Q: The target is TsaE, a tRNA threonylcarbamoyladenosine biosynthesis protein from Robiginitomaculaceae: MHMQMNRRIDNEADMLAFGVSLARLFRAGDTVALTGDLGAGKTTLARGIIRELCGNIEVPSPTYTLIQTYDGPEFEIWHCDLYRLERPEEVHELGLIDVIDEALCLIEWPDRAGSLLPETALTLNIAFEDEGRLVKLTGDERWELRLENV

The starting design is a 76-residue minibinder: RPPYVEVEIEALFDENGDVDVYFVKVYGIDRDGKVRVRAVARISGNQPPSESAREIREHIAQGAALVRAQLERLAQ

Computed backbone of the complex, before any changes:
Amino acid sequence: MHMQMNRRIDNEADMLAFGVSLARLFRAGDTVALTGDLGAGKTTLARGIIRELCGNIEVPSPTYTLIQTYDGPEFEIWHCDLYRLERPEEVHELGLIDVIDEALCLIEWPDRAGSLLPETALTLNIAFEDEGRLVKLTGDERWELRLENV
Amino acid sequence: RPPYVEVEIEALFDENGDVDVYFVKVYGIDRDGKVRVRAVARISGNQPPSESAREIREHIAQGAALVRAQLERLAQ
């Protein structure tokens, strides 16, 4: 059994605010897989999450910098953009797998890692819909309980 | 010892002995010697060496700025 829910997001400010609301529910060892086309809002959503946990800091897109980490109050946050990854096995060179059970991992372009990411990851797909976005959240039953008030 | 930035550049080679990829890893180290933050960049070796050198320099500068800003925040 798995959880699926949708959220309509009208603009960039609302995408940031959605990230803020999600951040409060995340814990060490969570993996969040962010999918969607270029420009859909993956980094904007991640920025909302990171700023809520770490304060008002600059969160640049990690497309050219494959991994950028942040020291959160309770756990590290790894913000990864795997777009430029050429082979899934390169993931082992990044140190990401070593921390997957201890950090909050926000992964853009997760398919580039093949099957190396946990099956327990929360997947957020961001699609264009009219002039806004539709965010589709899918995960296992543990995510259903954690996200029931989002 | 005050906090500092450490940079590692790893080069992996292909079967012909040419550089296949660089990983530029920038670490923010606190006063206790603990790695608190990092930035990791992937740079293709399949390009002119002058372009790889330029990208390495850019990622060191960008990574150091990001990591330094976070070390300063943690020192507050």
């Amino acid at each position: 059994m798995h959880m699926q829910m949708n959220r309509r997001i009208d603009n960039e400010a609302d995408m940031l605010a959605f990230g803020v609301s999600l951040a409060r529910l995340f814990r060490a060892g969570d993996t969040v897989a962010l999918t969607g086309d270029l420009g859909a809002g993956k980094t904007t959503l991640a920025r909302g999450i990171i700023r809520e946990l770490c304060g008002n800091i600059e969160v640049p897109s990690p497309t050219y910098t494959l991994i950028q980490t942040y020291d959160g109050p309770e756990f590290e946050i790894w913000h990864c953009d795997l777009y430029r990854l050429e082979r899934p096995e390169e993931v082992h060179e990044l140190g990401l797998i070593d921390v997957i059970d201890e950090a909050l991992c926000l992964i853009e372009w997760p398919d580039r890692a093949g099957s190396l990411l946990p099956e327990t990851a929360l997947t957020l797909n961001i699609a264009f819909e009219d002039e806004g976005r539709l965010v589709k959240l899918t995960g296992d039953e543990r995510w259903e309980l954690r996200l029931e008030n989002v | 010892r005050p906090p500092y930035v450490e940079v590692e550049i790893e080069a992996l080679f292909d079967e012909n002995g040419d550089v296949d990829v660089y990983f530029v890893k920038v670490y923010g180290i606190d006063r206790d010697g603990k790695v608190r933050v990092r930035a990791v960049a992937r740079i293709s070796g399949n390009q002119p060496p002058s372009e790889s050198a330029r990208e390495i320099r850019e990622h060191i500068a960008q990574g150091a700025a990001l990591v330094r800003a976070q070390l300063e925040r943690l020192a507050q």

Where do they meet?

A: The site centres on a target strand running from L66 to D71, preceded by a loop carrying P60, P62 and Y64. It also takes in the target's W78, L94 and an acidic group of E86, E90 and E93. The binder pairs its third strand with the target strand and lays its helix alongside. All structures and changes in binding here are predictions, not measurements.

Q: Each trial is compared with the parent, the best design so far. What does E to D at position 10, in the binder's first strand, do?

A: Predicted binding is about the same, so the parent stays. Aspartate is shorter, but it still leaves a negative charge near target E93.

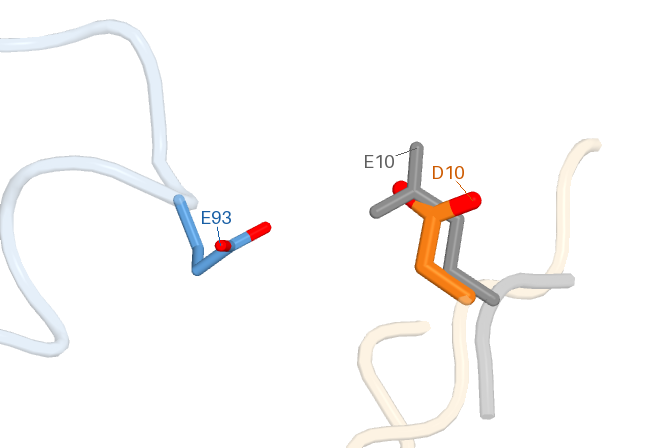
E to D at position 10 beside target E93, with the old side chain gray, the new one orange and target residues blue. Only one of the repeated predictions is pictured each time, with dashes for its possible hydrogen bonds; the discussion ignores those that don't recur across predictions.

Q: And V to Y at position 37, in the third strand?

A: It is predicted to be harmless, but is not kept. Valine only grazes target T69 and D71, while tyrosine hydrogen bonds to target Q68. The strand gains contacts with target Y64 and E76 as the helix loses packing against Q68, Y70 and D71, so the changes may cancel.

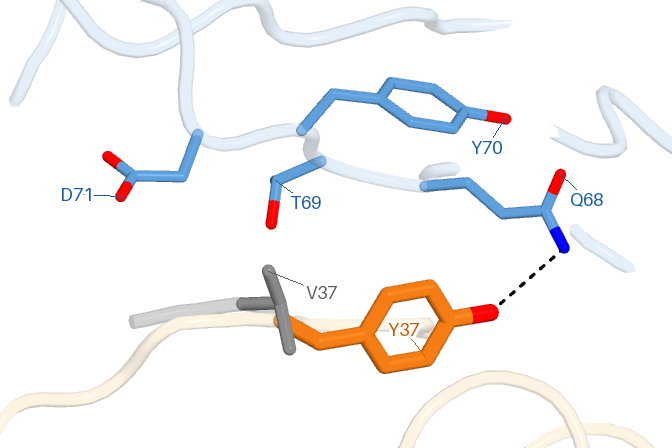
V to Y at position 37, with target Q68, T69, Y70 and D71.

Q: What about E to R at position 55, in the helix?

A: Predicted binding is weaker. Glutamate lies at the edge of contact with target R84, and arginine finds no stable partner. Bringing a positive charge toward R84 may be unfavorable. Binder Q70 also loses its hydrogen bond to the target T69 backbone.

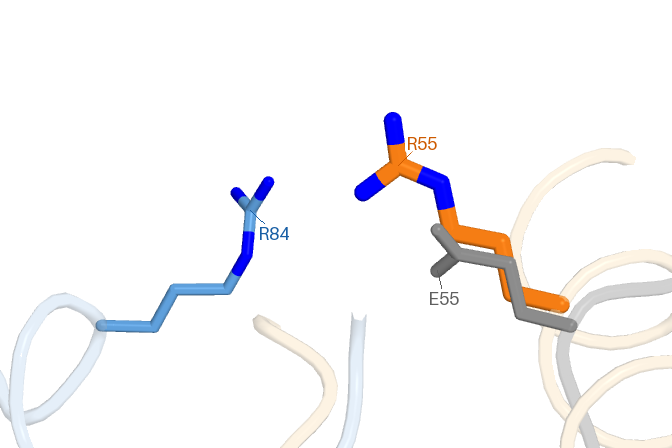
E to R at position 55, with target R84.

Q: Further along the helix, how does Q to E at position 70 fare?

A: It is expected to hurt. Glutamine rests against target Y70 and hydrogen bonds to the T69 backbone, whereas glutamate only skims target I57, Y70 and D71. A negative charge probably sits poorly so near D71.

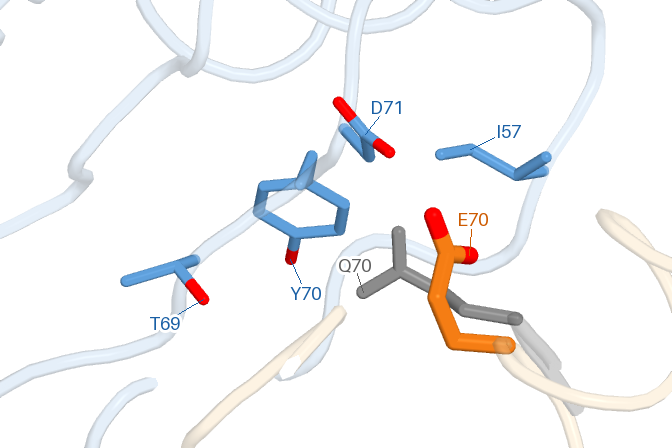
Q to E at position 70, with target I57, T69, Y70 and D71.

Q: Suppose R to W at position 38, in the third strand, comes with L to V at position 66, in the helix?

A: That design is predicted to bind far worse. Tryptophan still lies against target T69 and W78, but the backbone hydrogen bonds that arginine makes with T69 are gone. The smaller valine gives up leucine's packing against target P60 and Q68. Both strand pairing and helix packing suffer, so neither substitution can take the blame alone.

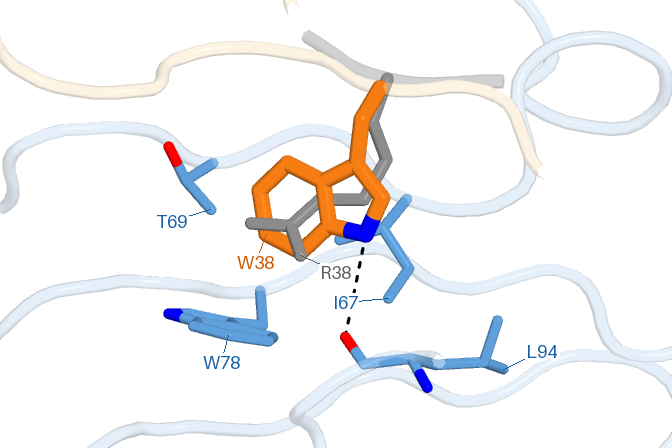
R to W at position 38, with the old binder laid onto the new pose and target I67, T69, W78 and L94 shown.

Q: What happens with L to F at position 66?

A: Predicted binding is stronger, and this becomes the parent. Phenylalanine keeps leucine's contacts with target P60 and Q68 and also reaches target Y70. The larger ring likely fills the space between proline and tyrosine better, and the gain comes even though binder Q70 loses its hydrogen bond to target T69.

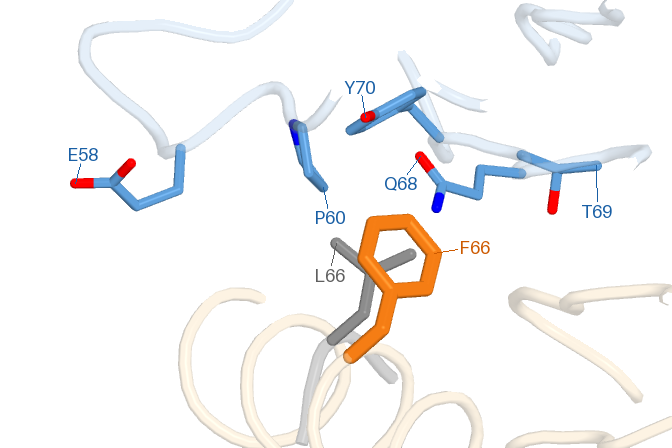
L to F at position 66, with target E58, P60, Q68, T69 and Y70.

Q: With F66 in place, what about K to N at position 25, in the second strand?

A: The two are about level by the score, and lysine stays. It hydrogen bonds to the backbone of target E93, while asparagine has no lasting contact. Binder R38 and V40 pick up contacts with target L94, which may compensate, although R38 stops packing against target T69 and W78.

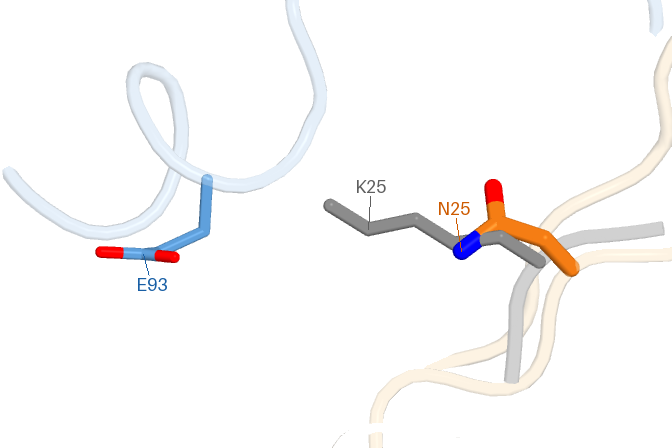
K to N at position 25, with target E93.

Q: And K to S at position 25?

A: This is also predicted to be harmless, and the parent is unchanged. Serine likewise drops the bond to target E93, while contacts around target Y64 rearrange. Together the two trials suggest that the lysine's hydrogen bond is dispensable.

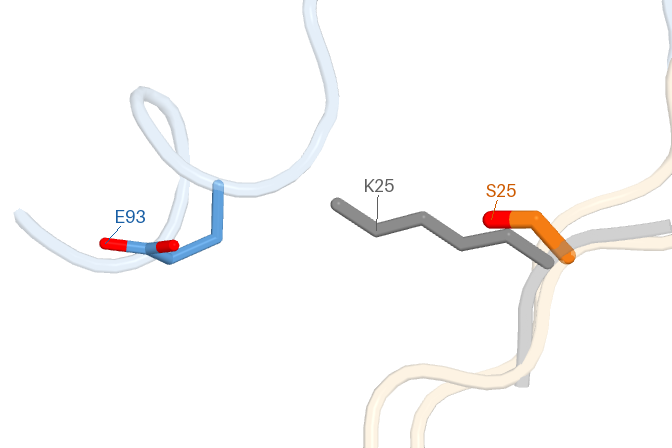
K to S at position 25, with target E93.

Q: Back in the helix, what does E to Q at position 55 do?

A: It is expected to help, and it is carried forward. In the parent, glutamate has no consistent partner, but glutamine both hydrogen bonds to target Y64 and lies against it. Binder H59 leaves that tyrosine, A41 and I43 close in on it, and R42 pairs with its backbone. The neutral amide seems to settle Y64 where it can extend the strand pairing.

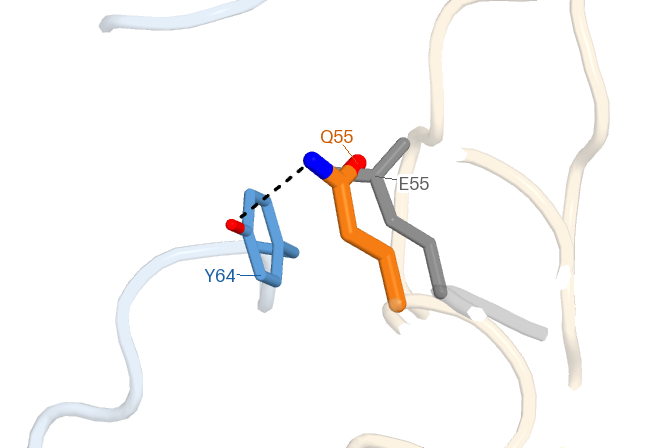
E to Q at position 55, with target Y64.

Q: How about R to K at position 38 together with Q to K at position 70?

A: Predicted binding is far weaker. K38 keeps arginine's contacts with target T69 and W78 and adds a hydrogen bond to the L94 backbone. K70 still meets target Y70, and adds target I57 and the E58 backbone. Binder R73 loses its bond to the target D71 backbone, but the contacts do not explain so large a drop or show which lysine is responsible.

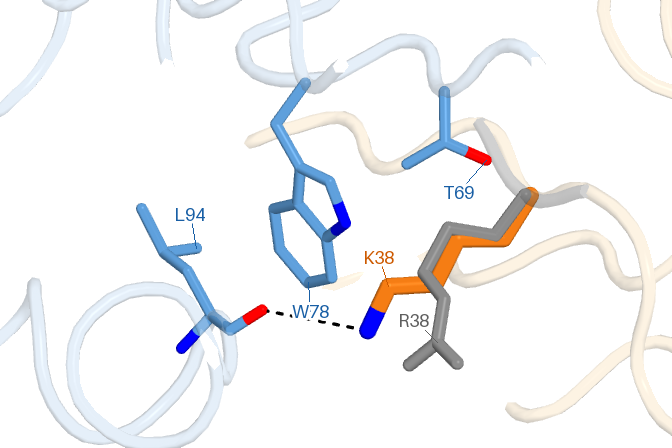
R to K at position 38, with target T69, W78 and L94.

Q: What follows from Q to A at position 55?

A: The variant is inferior by the score. Alanine lacks glutamine's reach and its hydrogen bond to target Y64. The contacts of binder A41, R42 and I43 with that tyrosine disappear too, and H59 returns to it. This supports the idea that Q55 organizes the whole cluster.

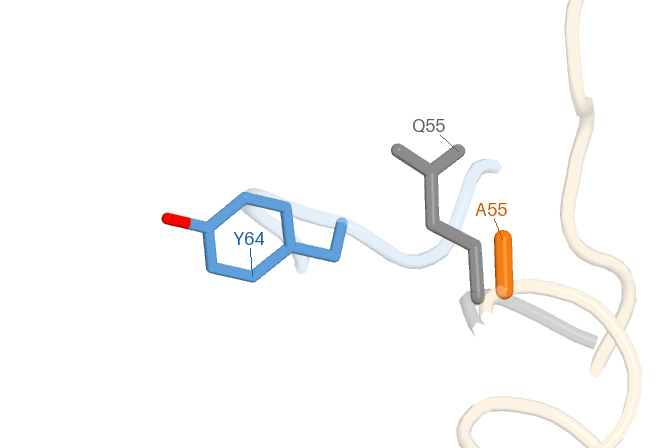
Q to A at position 55, with target Y64.

Q: And V to I at position 40, in the third strand?

A: Predicted binding hardly moves, so the parent keeps valine. Both residues pair with the backbone of target L66 and I67 and rest against I67. Isoleucine's extra carbon reaches target L94, and binder R38 gains a salt bridge to target E76, without a clear benefit.

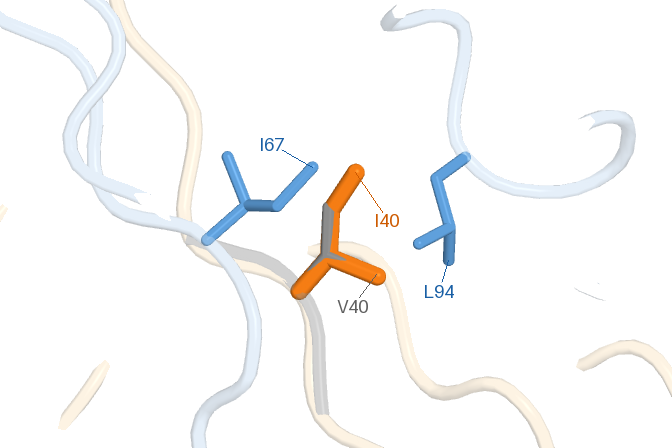
V to I at position 40, with target I67 and L94.

Q: On the same strand, what about R to K at position 42?

A: It is predicted to be harmful. Lysine preserves the salt bridges to target E86 and E90, but loses arginine's packing against E86 and its backbone pairing with Y64. Binder A41 and I43 also come away from that tyrosine, and Q55 loses its hydrogen bond to it. Positive charge alone appears insufficient here.

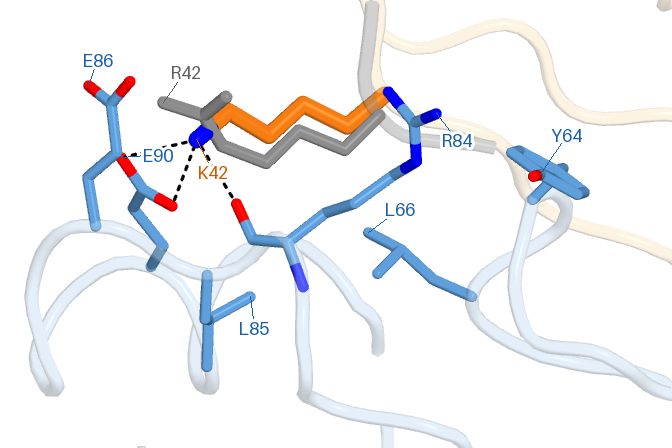
R to K at position 42, with target Y64, L66, R84, L85, E86 and E90.

Q: Take two helix substitutions, R to P at position 54 and R to I at position 73. What is the result?

A: The pair is predicted to bind worse. R54 only brushes target Y64, and proline makes no stable contact. Isoleucine meets target I57 but cannot replace R73's hydrogen bonds to the target C54 and D71 backbones. Binder A41 and R42 also lose hold of target Y64. Proline may strain the helix, though its effect cannot be separated from isoleucine's.

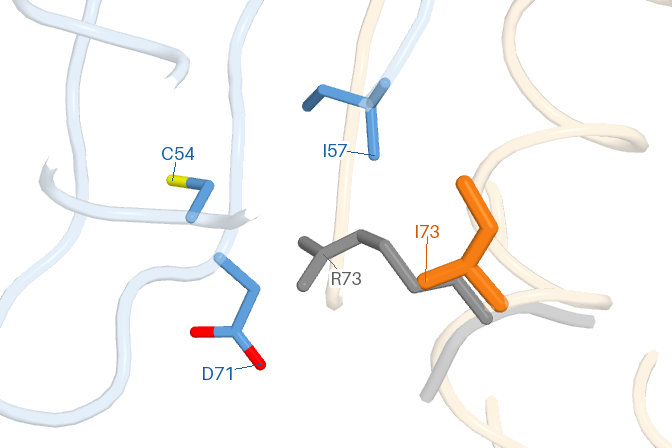
R to I at position 73, with target C54, I57 and D71.

Q: What does Q to F at position 62, mid-helix, do?

A: It is expected neither to help nor to hurt, and is not adopted. Glutamine scarcely reaches target P62, while phenylalanine sits against target P60, P62 and Q68. Binder R73 meanwhile loses its bond to target D71, which may offset the added packing.

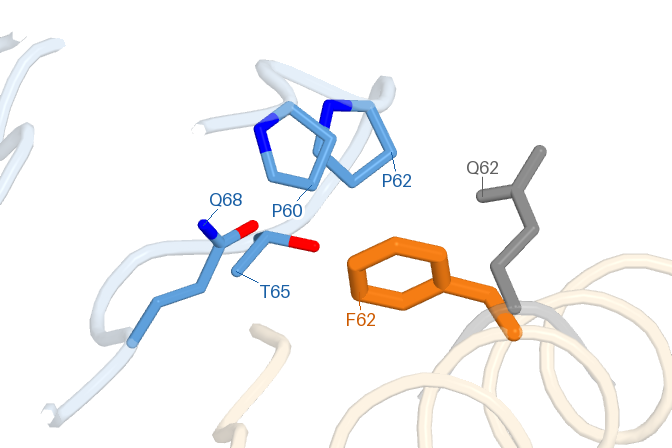
Q to F at position 62, with target P60, P62, T65 and Q68.

Q: And R to H at position 42?

A: Predicted binding is weaker. Histidine fits against target L66, L85 and E86 and hydrogen bonds to E90, but the salt bridges and the backbone pairing with target Y64 are lost. Being shorter and mostly neutral, it probably suits this acidic patch less well than arginine.

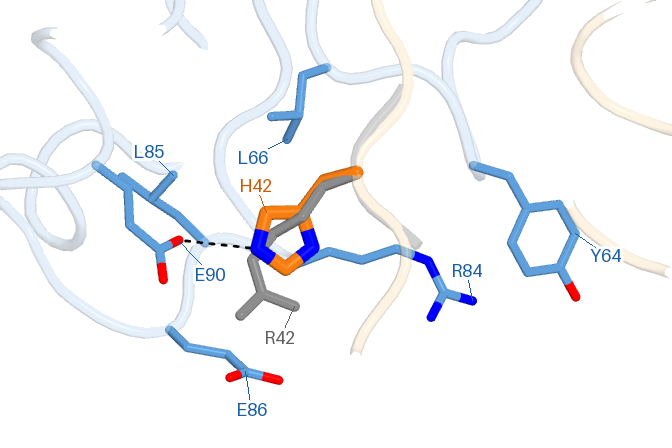
R to H at position 42, with target Y64, L66, R84, L85, E86 and E90.

Q: What if V to A at position 37 is combined with V to I at position 40?

A: The combination is superior by the score and becomes the parent. Alanine only grazes target T69, where valine grazes both T69 and D71. Isoleucine again reaches target L94, and binder R38 again bridges to target E76. Since I40 alone is neutral on the same parent, A37 appears to matter, by itself or with I40, though its contacts do not show why.

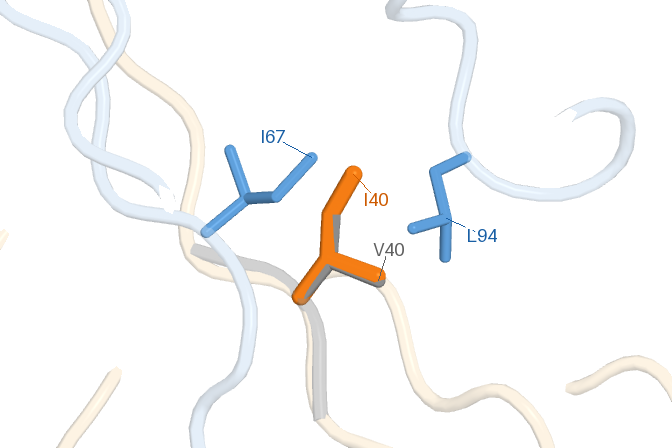
V to I at position 40, with target I67 and L94.

Q: From there, how do A to L at position 37 and A to L at position 39, both in the third strand, fare together?

A: They are predicted to be very harmful, and both alanines stay. L37 is as marginal to target T69 as alanine is. L39 presses against target Q68, which alanine only skims, while binder F66, Q70 and R73 lose packing against target Q68, Y70 and C54 respectively. The added bulk may wedge the helix away, though neither leucine is tested alone.

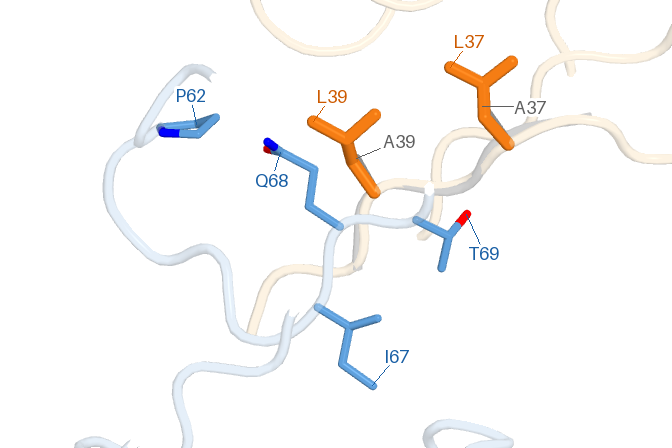
A to L at positions 37 and 39, with target P62, I67, Q68 and T69.

Q: Which design is best overall?

A: It carries A37, I40, Q55 and F66, and is predicted to bind far better than the start, with a confidently modelled interface. Its sequence is: RPPYVEVEIEALFDENGDVDVYFVKVYGIDRDGKVRARAIARISGNQPPSESARQIREHIAQGAAFVRAQLERLAQ

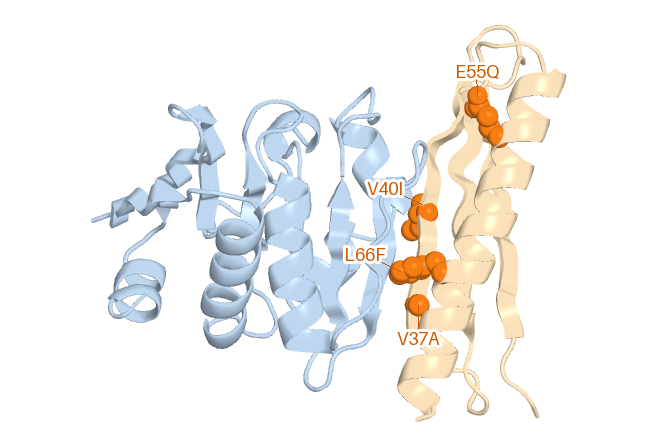
The whole final complex, with the target pale blue, the binder pale orange and side chains that differ from the start as orange spheres.

Q: So what does this target want from a binder?

A: The predictions favor a strand whose positions 38, 40 and 42 pair with the target backbone between Y64 and T69. Arginine at 38 covers target T69 and W78 and reaches E76, a branched hydrophobic residue at 40 meets target I67, and arginine at 42 engages target E86 and E90. On the helix, they favor glutamine at 55 for target Y64 and phenylalanine at 66 for target P60, Q68 and Y70, with binder Q70 and R73 retained. Binder positions 10, 25 and 62 tolerate the substitutions tried.

The predictions argue against lysine or histidine at 42, alanine or a charged residue at 55, and glutamate at 70. Less certainly, because these come only in pairs, they disfavor replacing R38 or R73, valine at 66, proline at 54, and leucines at both 37 and 39.